The target was PaREP2a from Pyrobaculum: MELPPGAKYKVYKTKKYTIYYLLDNVELKSEPERRIISGGHEFLYFGNTIVIRPIESSQAREAP

The starting antibody Fv, with each chain numbered sequentially: VH: QVQLVQSGAEVKKPGASVKVSCKASGYTFTDYVIHWVRQAPGQGLEWMGYILPEIGYTKYNEKFRGKATMTSDTSASTAYMELSSLRSDDTAVYYCARPEEFIGSIAYWGQGTTVTVSS VL: DIVMTQSPSTLSASVGDRVTITCKASQDVEDFLAWYQQKPGKAPKLLISDADTLASGVPSRFSGSGSGTEFTLTISSLQPDDFATYFCQQGLFGSSTFGQGTKLEIK

Modelled complex:
Amino acid sequence: MELPPGAKYKVYKTKKYTIYYLLDNVELKSEPERRIISGGHEFLYFGNTIVIRPIESSQAREAP
Amino acid sequence: QVQLVQSGAEVKKPGASVKVSCKASGYTFTDYVIHWVRQAPGQGLEWMGYILPEIGYTKYNEKFRGKATMTSDTSASTAYMELSSLRSDDTAVYYCARPEEFIGSIAYWGQGTTVTVSS
Amino acid sequence: DIVMTQSPSTLSASVGDRVTITCKASQDVEDFLAWYQQKPGKAPKLLISDADTLASGVPSRFSGSGSGTEFTLTISSLQPDDFATYFCQQGLFGSSTFGQGTKLEIK
């Protein structure tokens, strides 16, 4: 799974997964193997990769 | 060496507000979330939420939505948590904490700030 | 929201005992589970990350196991320094949740 060019994210690795935490709203073109929704975030599984993105937030706060 | 140093103890009356500070050093402040966790006397740990200083994004435990406001000042490498409309059951130790990685297991904890709310 | 439930709430044990503390998650949290030790008046200390990875400087008598919804922390031979309160925590699923704690007391 490749993220779109220009996507902003933080990456970190656990023993089992490489995890991308998305910092902005991007469209993904691949279908995940598994989707979990928890704590206002969406967890998208692509083999040993997890993409985490916030679900649309009506209470989001922007940095100045 | 990662350090989180919190502001001193506070004694407040019901209805007041308090703002706790958490000054970070020893790492790039914008690379990690800062969690806030409270512990009432004799009770367990209660996650309040986190802030990602890079973009000001906040995530609150629903219990504290409207009660707590988390902010940060990137130029001062300092996170803040403000509690409003204090009640006696807000008496607790409040910790700021940073995960080991960007987001994950919490490895670095501030010393705690005791907030006492009494009439 | 994910609820983390620990058992037992209080455990009495003697130096040298093997001690096991259980943490159950209300949903599958995979291996995104941490264990913490806390002594009175002090901030918590990370013991185990990712269910079974020992944090730096933590004695090897501590170990963690489990995945999905059920996890254990084991102390293979209890030492005087180990009398404390222990918390599990799921920390990766958008919001973080701690178990209610297990107080380990000297018998």
């Amino acid at each position: 799974m490749e993220l779109p060019p220009g996507a902003k994210y933080k990456v970190y690795k656990t023993k089992k997964y490489t995890i991308y935490y998305l910092l902005d709203n991007v469209e993904l073109k691949s279908e995940p193997e598994r989707r979990i929704i928890s704590g206002g975030h969406e967890f998208l599984y692509f083999g040993n990769t997890i993409v985490i993105r916030p679900i649309e937030s009506s209470q989001a706060r922007e940095a100045p | 060496q990662v350090q989180l140093v919190q502001s001193g103890a506070e004694v407040k009356k019901p209805g007041a507000s308090v703002k706790v500070s958490c000054k970070a050093s020893g790492y790039t402040f914008t690379d990690y979330v800062i969690h806030w966790v409270r512990q009432a006397p004799g009770q367990g740990l209660e996650w309040m939420g986190y802030i990602l200083p890079e973009i000001g994004y906040t995530k609150y435990n629903e219990k504290f939505r409207g009660k707590a406001t988390m902010t940060s000042d990137t130029s001062a490498s300092t996170a803040y948590m403000e509690l409003s409309s204090l009640r006696s059951d807000d008496t607790a130790v409040y910790y700021c904490a940073r995960p080991e990685e960007f987001i994950g297991s919490i490895a670095y904890w501030g010393q705690g700030t005791t907030v006492t709310v009494s009439s | 929201d994910i609820v983390m439930t620990q058992s037992p709430s209080t455990l009495s044990a003697s130096v040298g005992d093997r001690v096991t503390i259980t943490c159950k998650a209300s949903q599958d949290v995979e291996d995104f589970l941490a264990w913490y030790q806390q002594k009175p008046g002090k901030a918590p200390k990370l013991l185990i990350s990712d269910a079974d990875t020992l944090a730096s400087g933590v004695p090897s008598r501590f170990s963690g196991s489990g995945s999905g919804t059920e996890f254990t922390l084991t102390i293979s031979s209890l030492q005087p320094d180990d009398f404390a309160t222990y918390f599990c925590q799921q920390g990766l699923f958008g919001s973080s949740t701690f178990g209610q704690g297990t107080k380990l007391e000297i018998k």

All structures and binding effects described here were predicted from computer models of the interface, and none was measured.

Following heavy I103→F, the complex was predicted to be about equally stable. In CDR-H3, the isoleucine had packed against target Y12 and Y21 and made a backbone hydrogen bond to Y12. The phenylalanine lay against target I52 instead, in a shifted pose that lacked the salt bridge from heavy E54 to target K10. The new packing may have offset those losses, and the starting design remained the parent sequence.

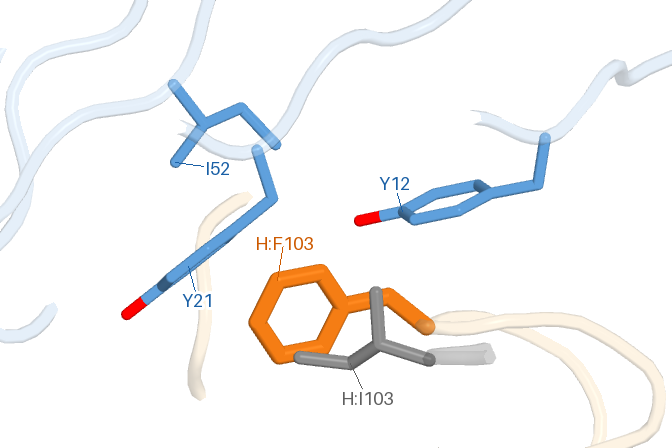
Heavy I103→F with target Y12, Y21 and I52, showing the old side chain in gray, the new one in orange and target residues in blue. Only one of the repeated predictions is pictured each time, with dashes for its possible hydrogen bonds; only those that persist from model to model count as bonds in the text.

Light F93→L was tried, and modelled binding held steady. This CDR-L3 residue kept its contact with target F43 while trading target S38 for I19 and I52. Either hydrophobic side chain seemed to suit this largely nonpolar patch, and the parent sequence kept F93.

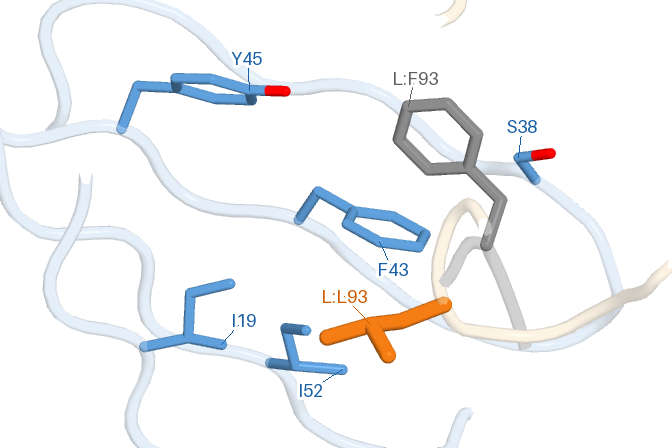
Light F93→L with target I19, S38, F43, Y45 and I52.

The light D28→N + light L92→K variant was expected to leave the antibody less able to bind. D28 in CDR-L1 had made no consistent contact, while L92 in CDR-L3 had grazed target Y12, I19, F43 and I52. The variant could not be placed reliably on the target. A lysine charge among those nonpolar side chains was a plausible cause, but neither substitution was tested alone, and both were dropped.

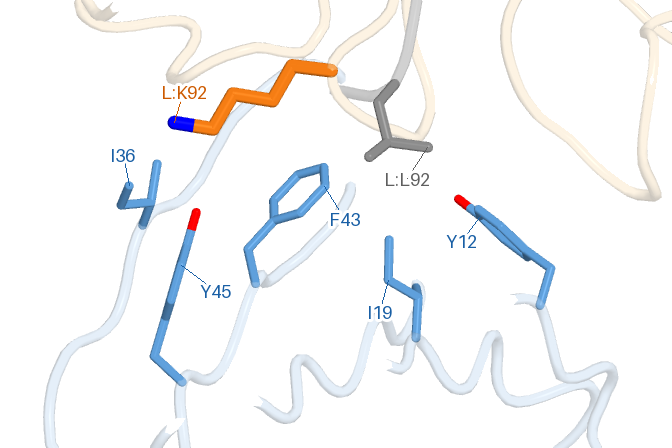
Light L92→K, with the variant laid onto the parent pose beside target Y12, I19, I36, F43 and Y45.

After heavy Y57→R, the modelled complex was more stable. The CDR-H2 tyrosine had rested against target H41, whereas the arginine lay along target Y21, L23 and P54 and hydrogen-bonded to the backbone of target L22 and L23. Its long stem and hydrogen-donating tip probably suited a site where nonpolar side chains adjoin accessible backbone. As the pose shifted, heavy K59 met target H41, light D28 gained packing and a backbone hydrogen bond with target R34, and light E30 lost its hydrogen bond to target Y45. This variant became the parent sequence.

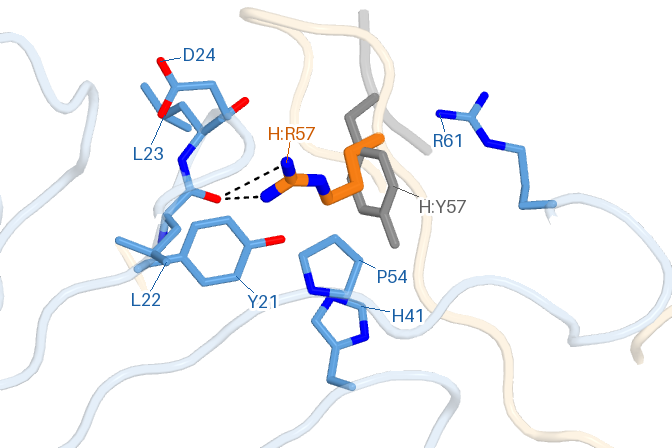
Heavy Y57→R with target Y21, L22, L23, H41 and P54.

With heavy F102→V, binding stayed about level, per the model. The CDR-H3 phenylalanine had packed against target K10 and Y21, and the valine reached both as well as target Y12, although light D28 lost its contacts with target R34. An aromatic ring appeared unnecessary here, but the substitution was not carried forward.

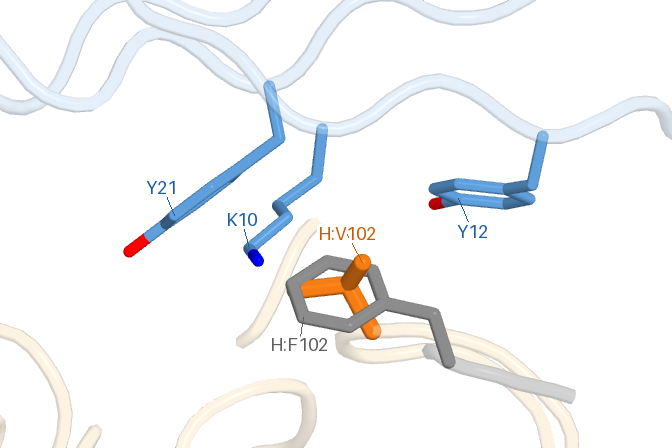
Heavy F102→V with target K10, Y12 and Y21.

The heavy R57→N variant was predicted to bind less well. Asparagine hydrogen-bonded to target Y21 and still touched target P54, but gave up the arginine's packing on target Y21 and L23 and its bonds to the target backbone, probably for lack of reach. The pose moved, and new contacts, including heavy K59 with target S38, came with losses such as the hydrogen bond from heavy Y50 to target Y21. R57 was retained.

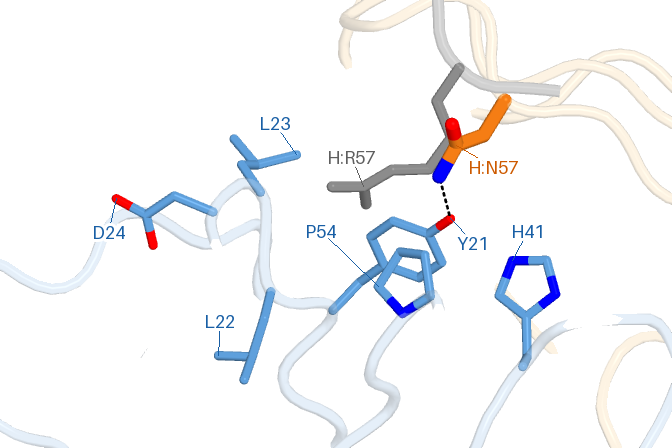
Heavy R57→N with target Y21, L22, L23, H41 and P54.

Following heavy I103→F + light S95→L, the complex was computed to be more stable. Heavy F103 kept the isoleucine's packing against target Y12 and Y21, adding target I52 and a backbone hydrogen bond to Y12. In CDR-L3, S95 had only brushed target S38 and G39, while L95 settled against target H41. Light F32 lost contact with target I19, as did light L92 with target I52. The larger hydrophobic side chains may have filled the interface better. Heavy I103→F alone had been neutral, but in a different parent sequence, so the gain could not be assigned to either substitution. Both were carried forward.

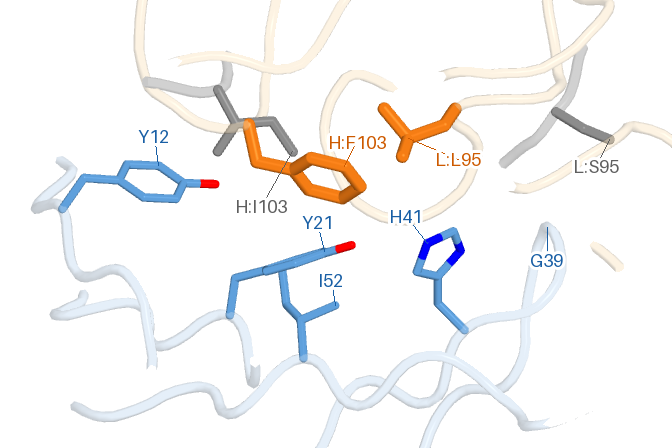
Heavy I103→F + light S95→L with target Y12, Y21, G39, H41 and I52.

Heavy L52→D was tried, and predicted binding dropped. The CDR-H2 leucine had sat at the edge of contact with target Y21 and L23. The aspartate was similarly marginal toward those residues and target K10, while heavy T30 gained a backbone hydrogen bond to K10. The contacts did not explain the drop, though partly burying a charge without a salt bridge could have been costly. The parent sequence kept L52.

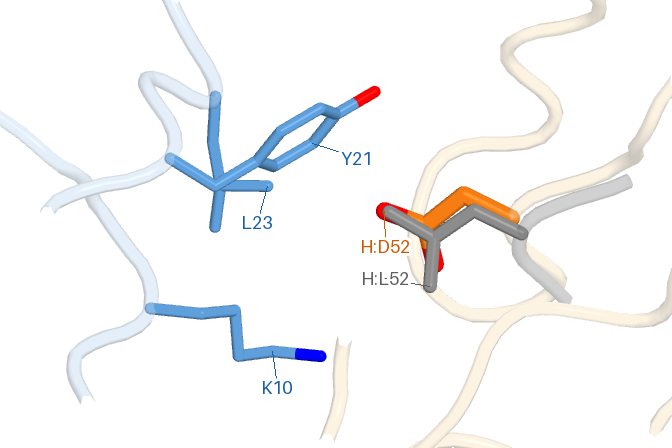
Heavy L52→D with target K10, Y21 and L23.

The light T53→E variant was expected to bind about as well as the parent sequence. The CDR-L2 threonine had no lasting contact with the target, and the glutamate only skimmed target K15. The opposite charges formed no salt bridge, which may be why little changed, and the substitution was not kept.

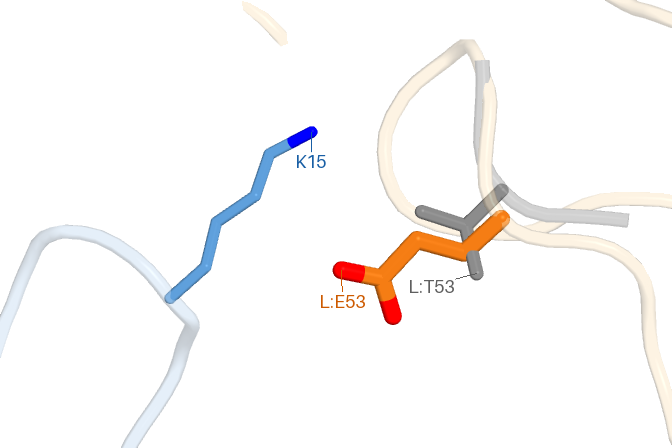
Light T53→E with target K15.

After heavy R57→Y + heavy F102→W, the predicted complex was far less stable. R57 had packed against target Y21, L23 and P54 and hydrogen-bonded to Y21 and the backbone of L22 and L23, whereas the tyrosine scarcely reached P54. W102 lay against target K10 and Y21, as the phenylalanine had. Hydrogen bonds from heavy Y50 to target Y21 and from the heavy F103 backbone to target Y12 also disappeared. Losing the arginine probably contributed, given the earlier variants at that position, but a cost from the bulkier tryptophan could not be excluded. Neither substitution was retained.

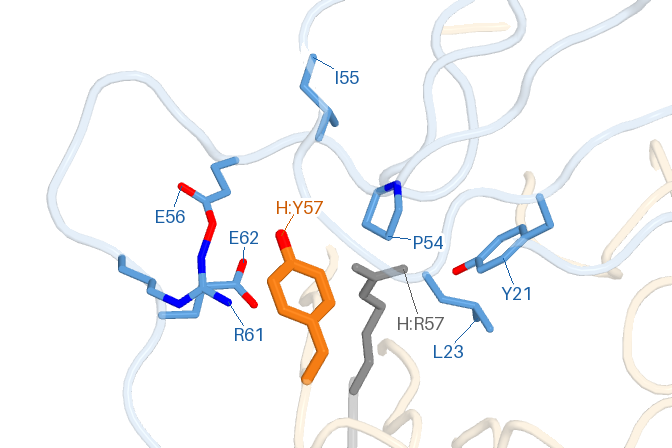
Heavy R57→Y with target Y21, L23, P54 and nearby residues.

When light G94→L was tried, modelled binding rose. The CDR-L3 glycine had made no persistent contact, while the leucine packed against target Y21, F43 and I52, apparently covering a hydrophobic patch on the target's strands. In the shifted pose, heavy L52 met target Y21, heavy K59 formed a salt bridge with target E62, and light D50 hydrogen-bonded to the backbone of target K15. Heavy Y50 lost its contacts with target Y21 and H41. This variant became the parent sequence.

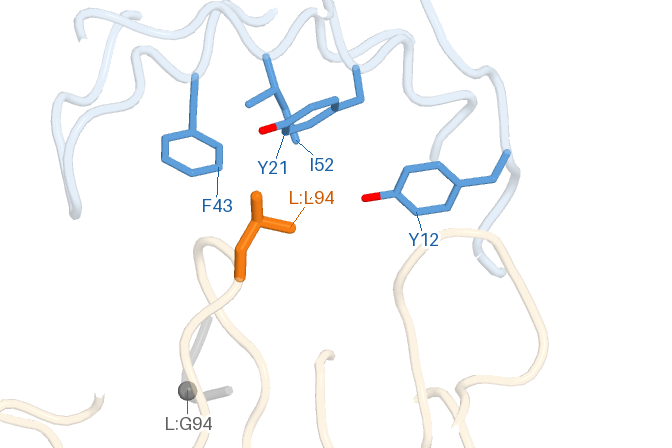
Light G94→L, with the earlier antibody laid onto the new pose beside target Y12, Y21, F43 and I52.

The light D52→G + light L94→F variant was predicted to leave the antibody far less able to bind. D52 in CDR-L2 had formed a salt bridge with target K15, which the glycine hardly touched. F94 kept the leucine's contacts with target Y21, F43 and I52 and added target H41, and light E30 regained its hydrogen bond to target Y45. The missing salt bridge was the most visible explanation, though the larger ring might also have fitted less well. The substitutions were not tested separately, and both were discarded.

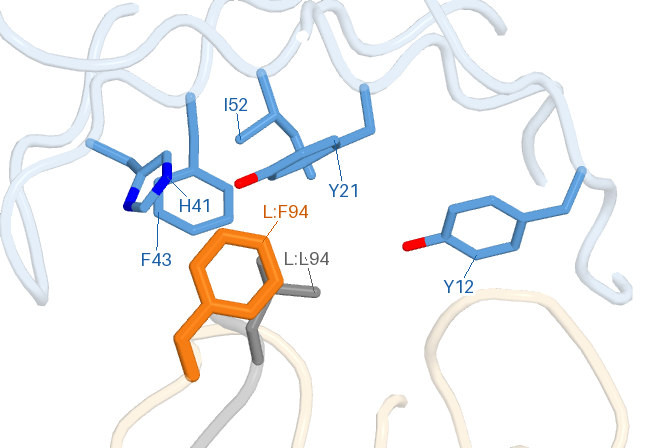
Light L94→F with target Y12, Y21, H41, F43 and I52.

Following heavy L52→R, the computed complex was much less stable. The leucine's packing against target Y21 gave way to a hydrogen bond from arginine to target H41, and the pose changed. Despite some new contacts elsewhere, heavy E54 lost its salt bridge with target K10, and heavy R57 lost its hydrogen bonds to target Y21 and the L23 backbone. Together with the aspartate variant, this suggested that the position suited a nonpolar residue better than either charge. L52 stayed.

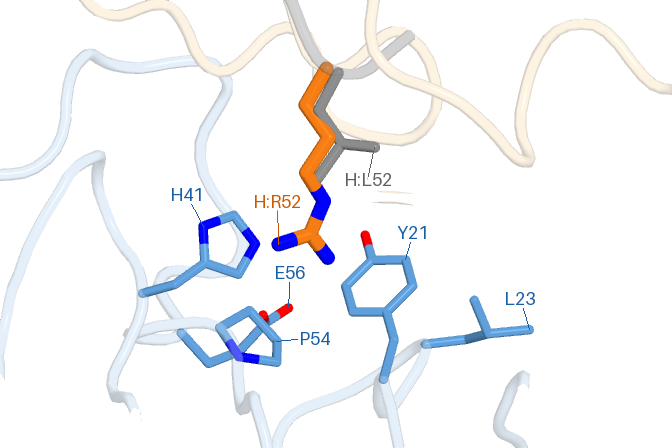
Heavy L52→R, with the earlier antibody laid onto the new pose beside target Y21, L23, H41, P54 and E56.

Heavy D31→E was tried, and binding held steady in the model. Both acids formed a salt bridge from CDR-H1 to target K10, so the flexible lysine seemed to tolerate either length. Added packing of heavy K59 against target E62 and a hydrogen bond from light E30 to target Y45 brought no clear benefit, and the parent sequence was unchanged.

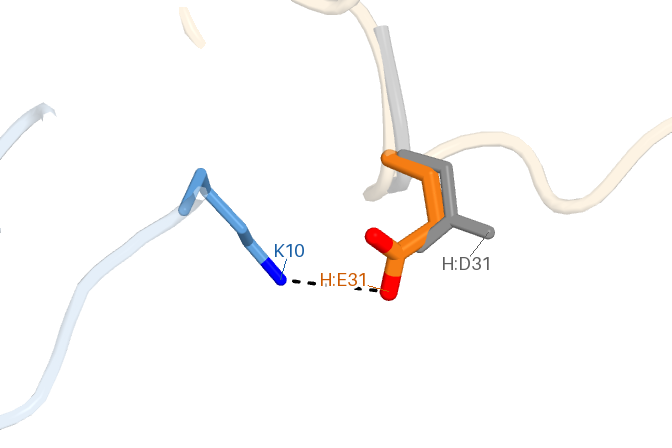
Heavy D31→E with target K10.

The heavy E54→K + heavy F103→K variant was expected to bind far less well. E54 in CDR-H2 had paired with target K10, and F103 had packed against target Y12 and Y21. No dependable pose emerged for the variant. Repulsion from target K10 and a charge in place of hydrophobic packing were both plausible causes, but their shares were unknown. Neither substitution was kept.

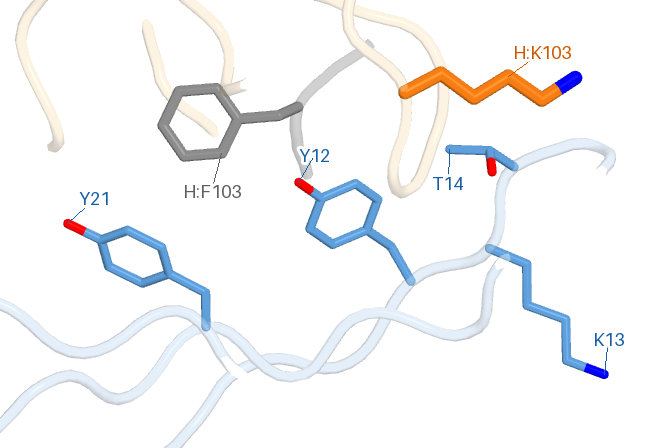
Heavy F103→K, with the variant laid onto the parent pose beside target Y12, K13, T14 and Y21.

After light E30→A, the complex was predicted to be far less stable. The CDR-L1 glutamate had hydrogen-bonded to target Y17 and formed a salt bridge with target R34, while alanine made only glancing contact with those residues and target Y45. The pose shifted, restoring the contacts of heavy Y50 with target Y21 and H41, but separating heavy L52 from target Y21 and breaking the salt bridges from heavy K59 and R65 to target E62. The carboxylate appeared to help position the whole Fv, and E30 was retained.

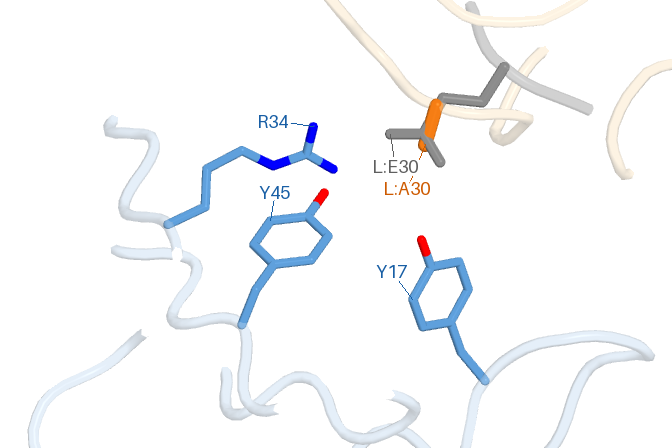
Light E30→A with target Y17, R34 and Y45.

The best design overall carried heavy Y57→R + heavy I103→F + light G94→L + light S95→L. It was predicted to bind far better than the starting design, and its interface was modelled with confidence.

Its sequence was: VH: QVQLVQSGAEVKKPGASVKVSCKASGYTFTDYVIHWVRQAPGQGLEWMGYILPEIGRTKYNEKFRGKATMTSDTSASTAYMELSSLRSDDTAVYYCARPEEFFGSIAYWGQGTTVTVSS VL: DIVMTQSPSTLSASVGDRVTITCKASQDVEDFLAWYQQKPGKAPKLLISDADTLASGVPSRFSGSGSGTEFTLTISSLQPDDFATYFCQQGLFLLSTFGQGTKLEIK

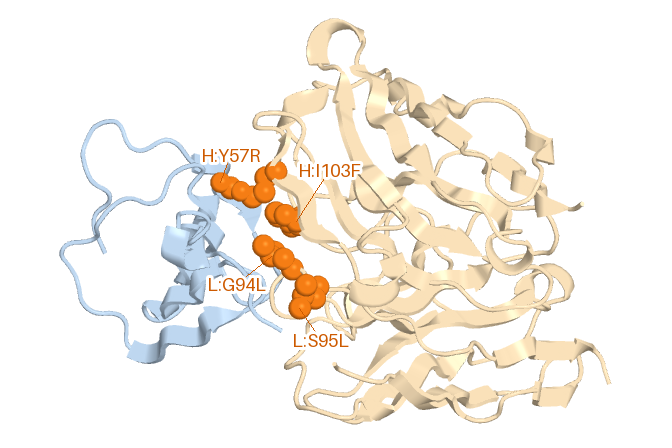
The whole final complex, with the target in pale blue, the antibody in pale orange and the side chains that differ from the start as orange spheres.

Overall, the predictions favored hydrophobic cover over the strand surface formed by target Y12, Y21, F43 and I52, supplied by heavy L52, F102 and F103 and light F93 and L94. Leucine in place of glycine at light 94 helped on its own, while heavy F103 and light L95 helped as a pair. Smaller nonpolar residues were tolerated at heavy 102 and light 93. Beside this patch, heavy 57 favored arginine over tyrosine or asparagine, probably because it could both pack against target P54 and reach the backbone around target L23.

Around that core, the predictions favored acids facing the target's basic residues: light E30 at target R34 and neighboring Y17, light D31 and D52 at target K15, and heavy E54 with either acid at heavy 31 at target K10. Light E30 had the most direct support, since removing that side chain alone caused a large predicted loss. Heavy K59 and R65 supplied the complementary charge for target E62. The changes to avoid were shortening light E30 to alanine, giving up heavy R57 and placing either charge at heavy 52. On the weaker evidence of paired substitutions, the predictions also disfavored lysine at light 92 or heavy 103 and loss of the acid at light 52 or heavy 54.